User: The target is a DUF2188 domain-containing protein from Actinomycetes.

Target sequence: MPNNNRRDVSPNSGNGWKVTKPGASKPTATSRTQSGAEKIAKKQTSDAGGGQVYIHNPKGVIRDADTVKPGNESPRKDTKPRSTDEP

Starting nanobody, numbered sequentially along the chain: QVKLEESGGGLVQAGRSLRLSCAASEHLSSFLLLGWFRQAPGKERESVAVIDFERNTTSYADSVKGRFTISRDNAKKTLYLQMNSLKPEDTAVYYCAARSRDQETGFSWGQGTQVTVSS

In silico complex, binder last:
Amino acid sequence: MPNNNRRDVSPNSGNGWKVTKPGASKPTATSRTQSGAEKIAKKQTSDAGGGQVYIHNPKGVIRDADTVKPGNESPRKDTKPRSTDEP
Amino acid sequence: QVKLEESGGGLVQAGRSLRLSCAASEHLSSFLLLGWFRQAPGKERESVAVIDFERNTTSYADSVKGRFTISRDNAKKTLYLQMNSLKPEDTAVYYCAARSRDQETGFSWGQGTQVTVSS
């Protein structure tokens, strides 16, 4: 289920595109193209548990958005903690 | 699904003003993003002004900064665009757009209202 994770894809100060998280001063990724940054942002958002990816136009105004579902990949090997009482 | 209805478009001389309205079927504070887009003939639709409720910020396209102001009346569930010092290049169909958390992609759109600015 999509949650409150957010990544913004926006123009980088020089050339290219960047991916940012709320409140962070440094990008979490960069790419030469918007589509490349968008793919990275969707992957990061999916890995973080789902959320929103906002796409800005070259002038920095939001022009589009996608909801990203949680991914199956997980750093801790998705064995599903379920059964709940698993540390 | 949210419903959006624009009004206030028309023919106006350059240098004059218009105010567009967009009535929404839901409270405006329930949206993640709310704003105005426009599409001129033969061009791609472009963002004009967008309110980002998560960051509590408002952004404007460079071409309209200082001339256009987005505002809202929460009690009336209505979004406004005050357009001053209109230019012929502002001629376009103007769309109200909203994004809710439960949408998979993009925005919900109104039907659009035509603004024509004559010189």

All structures and binding outcomes here are computed predictions, not measurements.

Before I order Glu104Tyr + Thr105Leu, does it hurt binding?

Expert: Yes, predicted binding suffers badly. In the starting design, CDR3's Glu104 pairs backbones with target Thr67, and Thr105 hydrogen-bonds to target Asp66. Leucine's side chain cannot make that bond, but the mutant has no reliable pose to show the cause.

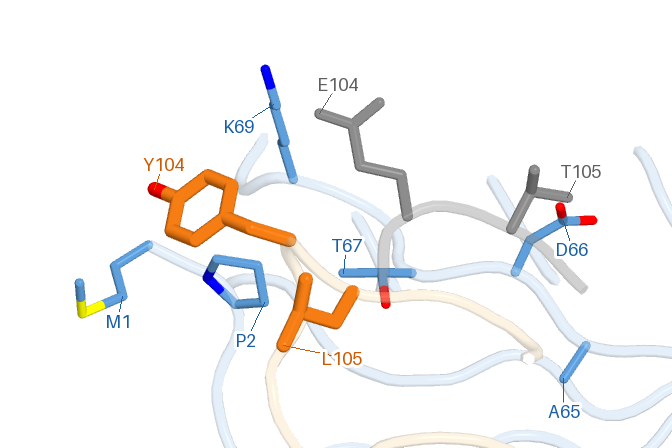
Glu104Tyr + Thr105Leu overlaid on the earlier pose near target Asp66 and Thr67, with old side chains gray, new ones orange and target residues blue. Only one of the repeated predictions is pictured each time, with dashes for its possible hydrogen bonds; the description keeps to bonds found in a majority of the models.

User: Does Val50Tyr + Phe107Lys gain or lose affinity?

Expert: It loses a great deal of predicted affinity and docks uncertainly. In the current lead, CDR2's Val50 rests against target Val61, and CDR3's Phe107 against target Arg63 and Asp64. Tyrosine may be too bulky, or lysine a poor substitute for the ring.

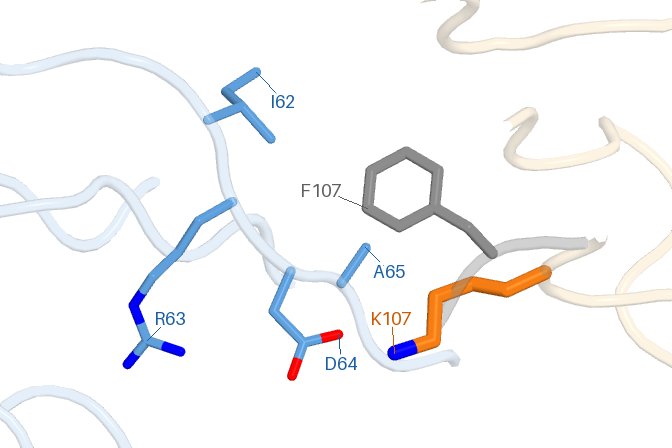
Phe107Lys overlaid on the earlier pose near target Arg63 and Asp64.

User: Characterise the effect of Leu32Ala + Thr105Ser.

Expert: Strongly unfavourable in the model, with no dependable pose. Alanine shortens CDR1's Leu32, which lies against target Gln52. Serine keeps the hydroxyl Thr105 offers target Asp66, so lost packing is plausible, though neither mutation is isolated.

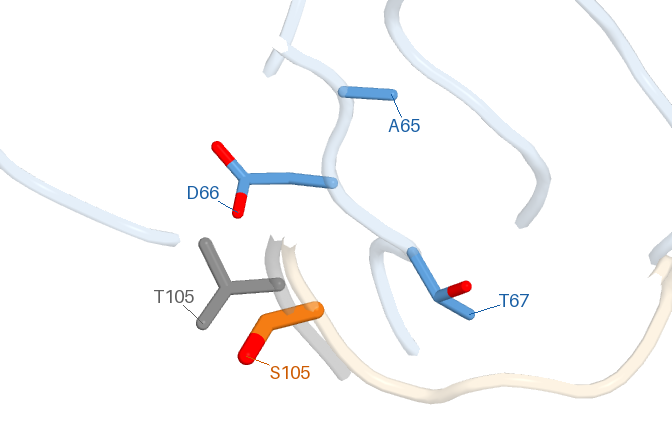
Thr105Ser beside target Ala65, Asp66 and Thr67.

User: Would Val50Met + Glu54Val hurt binding?

Expert: Yes, severely, by prediction, and the placement is unresolved. CDR2's Glu54 forms a salt bridge with target Arg6 and a hydrogen bond with target Tyr54; valine can do neither. Methionine may also crowd target Val61.

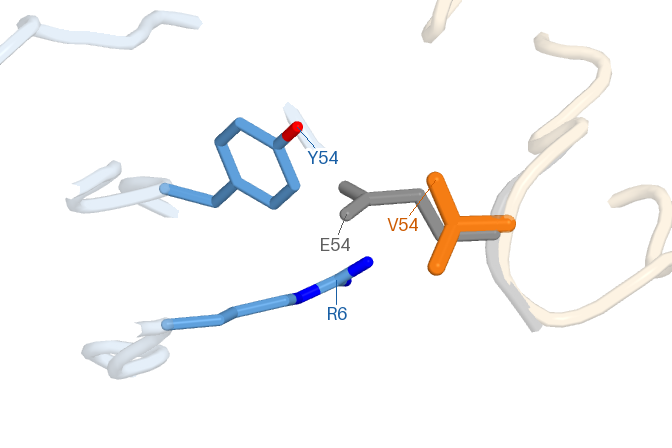
Glu54Val overlaid on the earlier pose near target Arg6 and Tyr54.

User: Is affinity gained or lost with Asp102Tyr + Thr105Lys?

Expert: Predicted affinity rises, and this becomes the current lead. Neither residue at CDR3 position 102 touches the target steadily. Lys105 gives up threonine's hydrogen bond and only grazes target Ala65 and Asp66, so that bond appears dispensable. A more positive loop might suit the acidic target strand, but the contacts don't explain the gain.

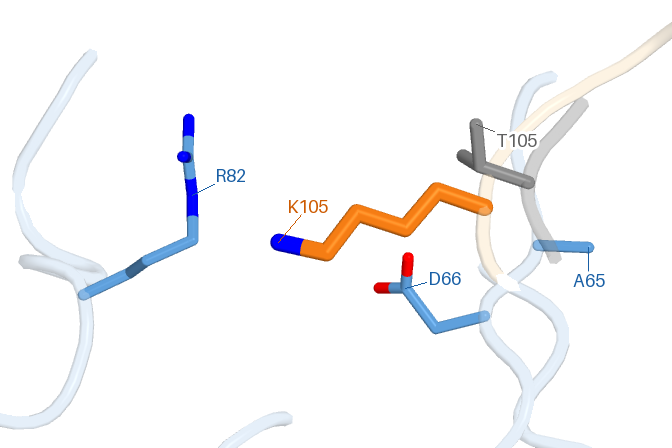
Thr105Lys beside target Ala65, Asp66 and Arg82.

User: Characterise Glu54Trp + Ser59Tyr.

Expert: Unfavourable: predicted binding declines. Trp54 leans on target Arg6 and Pro22, replacing the salt bridge to Arg6 and hydrogen bond to target Tyr54. CDR2's Tyr59 keeps serine's contact with target Val61 and adds Ile62. The extra packing apparently fails to repay the lost polar bonds.

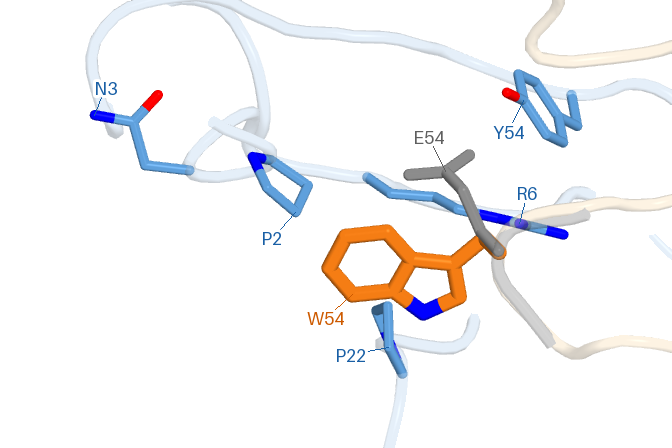
Glu54Trp beside target Arg6, Pro22 and Tyr54.

User: Before I order Leu33Asn + Ser59Met, does it harm binding?

Expert: Yes, the model predicts a large loss and no settled pose. CDR1's Leu33 sits on target Tyr54 and Ile62, a hydrophobic patch that probably suits asparagine poorly. Methionine's added bulk beside target Val61 could contribute.

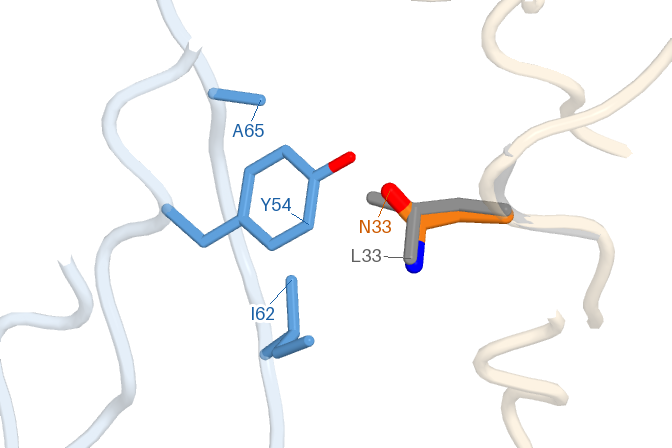
Leu33Asn overlaid on the earlier pose near target Tyr54 and Ile62.

User: Does Arg55Trp gain or lose affinity?

Expert: Predicted affinity falls sharply from this mutation alone. CDR2's Arg55 lies against target Arg6 despite their like charges, and forms a salt bridge with target Asp8. Losing that bridge may be the cause, though the mutant's pose is uncertain.

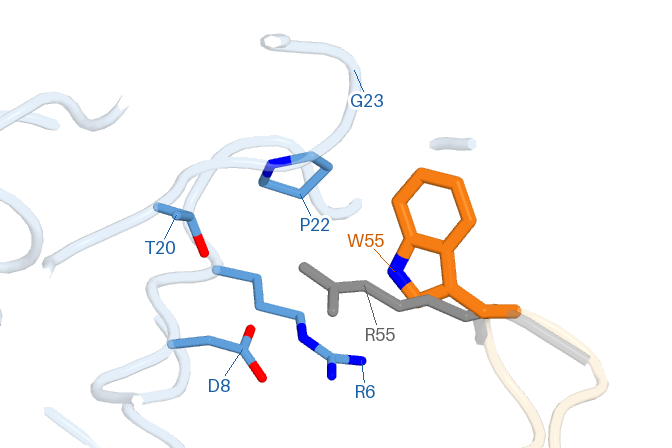
Arg55Trp overlaid on the earlier pose near target Arg6 and Asp8.

User: What is the effect of Arg101Asn + Gly106Arg?

Expert: Very unfavourable in the prediction, with no convincing pose. CDR3's Arg101 only brushes target Gln52 and Thr67, whereas Gly106 pairs backbones with target Ala65. A side chain at 106 might obstruct that pairing.

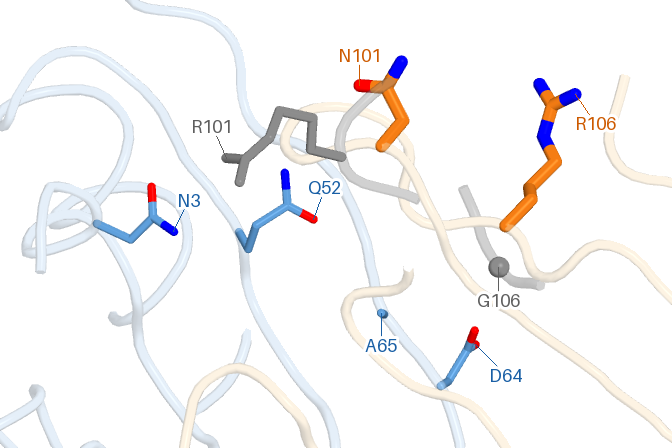
Arg101Asn + Gly106Arg overlaid on the earlier pose near target Gln52 and Ala65.

User: Does Leu32Ile + Leu33Ile hurt binding?

Expert: No, it is predicted to help, and becomes the current lead. Position 32 leaves target Gln52 and skims Tyr54; position 33 keeps target Tyr54 but releases Ile62. Binder Asp52 now meets target Ile62, and framework Asp62 gains a salt bridge with target Lys59. Hydrogen bonds from binder Glu54 to target Tyr54 and binder Arg99 to target Gln52 disappear. The branched isoleucines may reseat the nanobody, but neither can be credited alone.

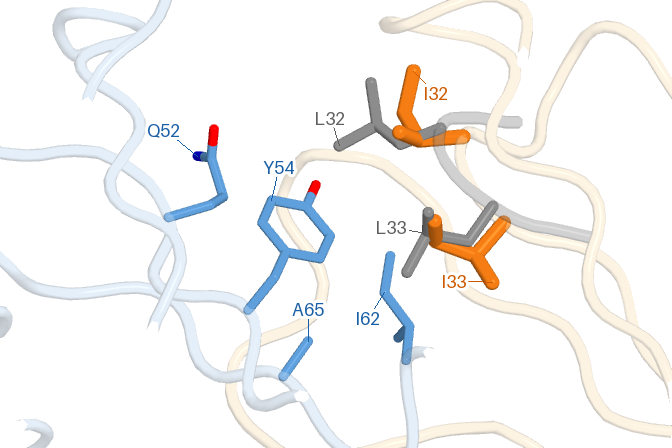
Leu32Ile + Leu33Ile beside target Gln52, Tyr54 and Ile62.

User: Does Gln103Thr + Glu104Thr raise or lower affinity?

Expert: It lowers predicted affinity greatly, leaving the docking unclear. Both CDR3 residues hydrogen-bond to target Thr67 through their backbones. Threonines could do likewise, so the contacts don't explain this; the loop's shape may change.

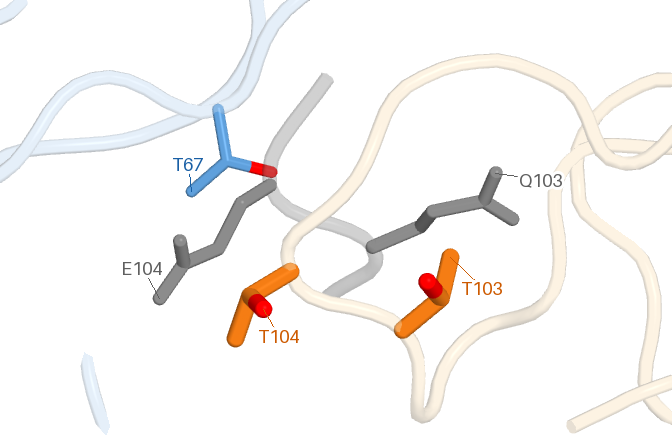
Gln103Thr + Glu104Thr overlaid on the earlier pose near target Thr67.

User: Characterise Tyr102His + Gly106Asp.

Expert: Strongly unfavourable as modelled, without a trustworthy pose. In the current lead, Tyr102 touches target Met1 and Gly106 pairs with target Ala65. Aspartate could be repelled by target Asp64 and Asp66, but since the Gly106Arg mutant also fares badly, limited room or backbone flexibility seems likelier.

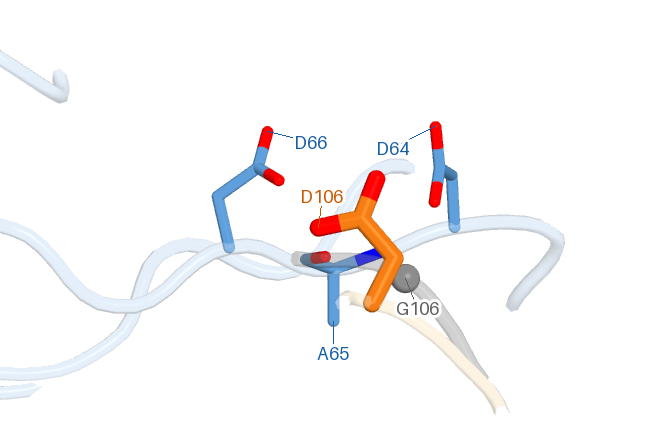
Gly106Asp overlaid on the earlier pose near target Asp64, Ala65 and Asp66.

User: Would Arg55Glu + Tyr102Leu damage binding?

Expert: Yes, heavily, in the prediction. Position 55 trades its like-charge contact with target Arg6 for packing on target Pro22, and Leu102 loses target Met1. Binder Glu54 regains its hydrogen bond to target Tyr54, but that is not enough. As with tryptophan, removing the positive charge near target Asp8 may be costly.

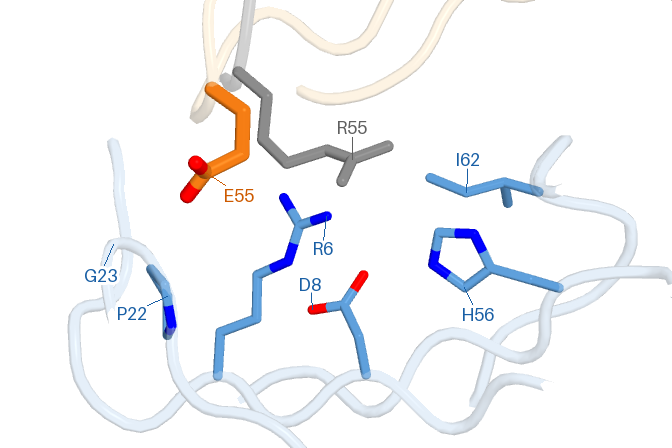
Arg55Glu beside target Arg6, Asp8 and Pro22.

User: Does Arg99His gain or lose affinity?

Expert: It gains predicted affinity and becomes the current lead. CDR3's Arg99 lies along target Ala65 and Asp66 and hydrogen-bonds to Thr67. Histidine keeps the Ala65 contact and Thr67 bond, packs against target Gln52 and Tyr54, and hydrogen-bonds to Tyr54 too. Its compact ring seems to let CDR1 settle: Ile32 now rests on target Gln52 and Tyr54, and Ile33 reaches target Ile62. The gain comes despite some lost contacts, including binder Glu104's backbone bond to target Thr67.

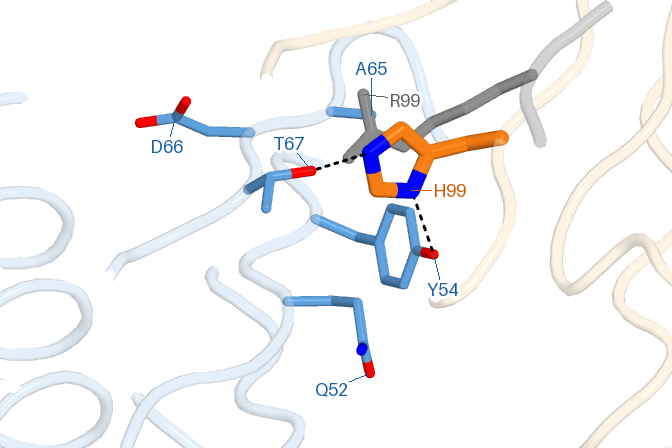
Arg99His beside target Gln52, Tyr54, Ala65 and Thr67.

User: Describe the effect of Ile33Leu + Gln103Lys.

Expert: Very unfavourable by prediction, with no clear pose. Ile33 covers target Tyr54 and Ile62, and Gln103's backbone binds target Thr67. Leucine serves at 33 in the starting design, so either it fits the altered surroundings poorly or lysine disturbs CDR3.

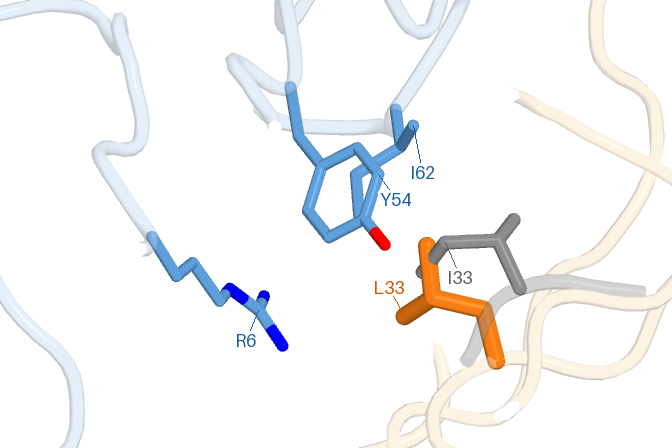
Ile33Leu beside target Arg6, Tyr54 and Ile62.

User: Before I order Glu104Pro, does it hurt binding?

Expert: No, it is predicted to be essentially neutral, so the current lead stays. Glutamate and proline both just graze target Thr67. With the backbone bond already gone, proline's missing amide hydrogen probably costs little.

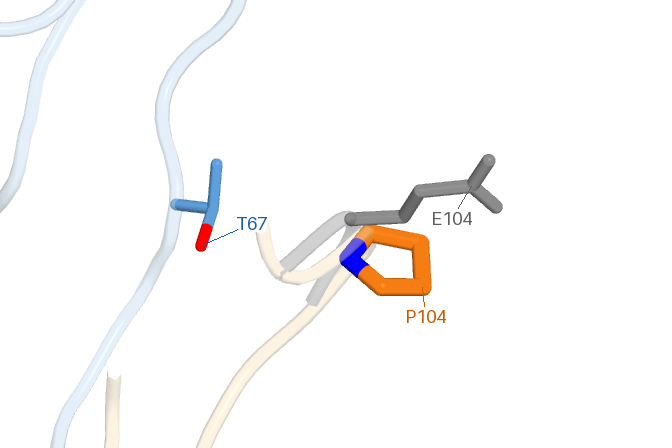
Glu104Pro beside target Thr67.

User: Does Ile33Leu + Phe107Val gain or lose affinity?

Expert: It loses much predicted affinity, and its placement is uncertain. Valine offers less surface than Phe107, which now lies over target Asp64 and Ala65. Ile33Leu again alters the residue on target Tyr54 and Ile62, making it suspect, though it never appears alone.

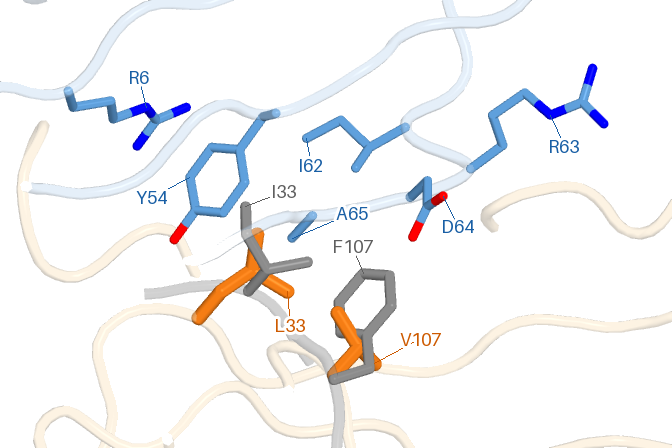
Ile33Leu + Phe107Val beside target Tyr54, Ile62, Asp64 and Ala65.

User: Characterise Arg101Gly + Glu104Asp.

Expert: Neutral: predicted binding is about the same, and neither mutation is kept. Position 101 exchanges packing on target Asn4 for a faint touch on Gln52, while Asp104 brushes target Thr67 as glutamate does. Both side chains appear peripheral.

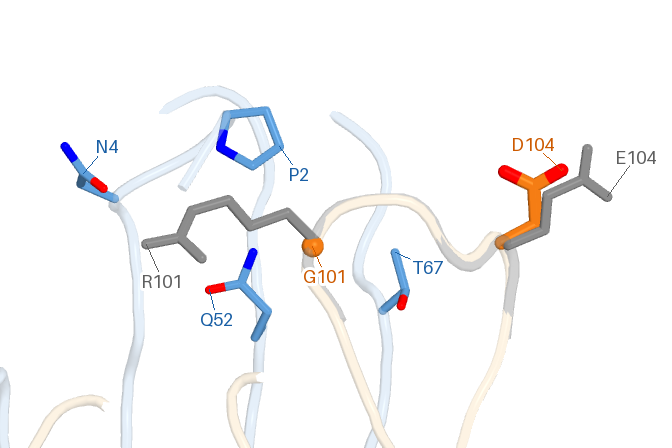
Arg101Gly + Glu104Asp beside target Asn4, Gln52 and Thr67.

User: Which design is best overall?

Expert: The one carrying Leu32Ile + Leu33Ile + Arg99His + Asp102Tyr + Thr105Lys. It is predicted to bind far better than the start, with a confidently modelled interface.

Its sequence: QVKLEESGGGLVQAGRSLRLSCAASEHLSSFIILGWFRQAPGKERESVAVIDFERNTTSYADSVKGRFTISRDNAKKTLYLQMNSLKPEDTAVYYCAAHSRYQEKGFSWGQGTQVTVSS

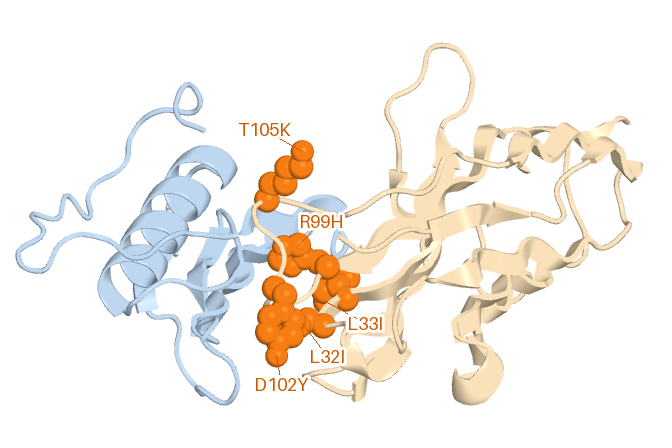
The final complex, target pale blue and binder pale orange, with side chains that differ from the start as orange spheres.

User: What does this target want from a binder?

Expert: The predictions favour covering target Gln52, Tyr54 and Ile62 with isoleucines at binder positions 32 and 33, alongside a histidine at 99 that hydrogen-bonds to target Tyr54 and Thr67. The backbones of binder residues 103 and 105 also bond to Thr67, while Phe107 covers target Asp64 and Ala65.

They favour complementary charges around that core: binder Asp52 and Glu54 for target Arg6, binder Arg55 for target Asp8, and binder Asp62 for target Lys59. Small residues at 47, 50 and 59 surround target Val61, and framework Phe37 meets target Arg63.

Binder positions 101 and 104 tolerate some change in this design. The predictions argue against replacing Arg55 and, less certainly because those mutations come in pairs, against enlarging 50, 59 or Gly106, making 33 polar, removing the acid at 54, or replacing Gln103 or Phe107.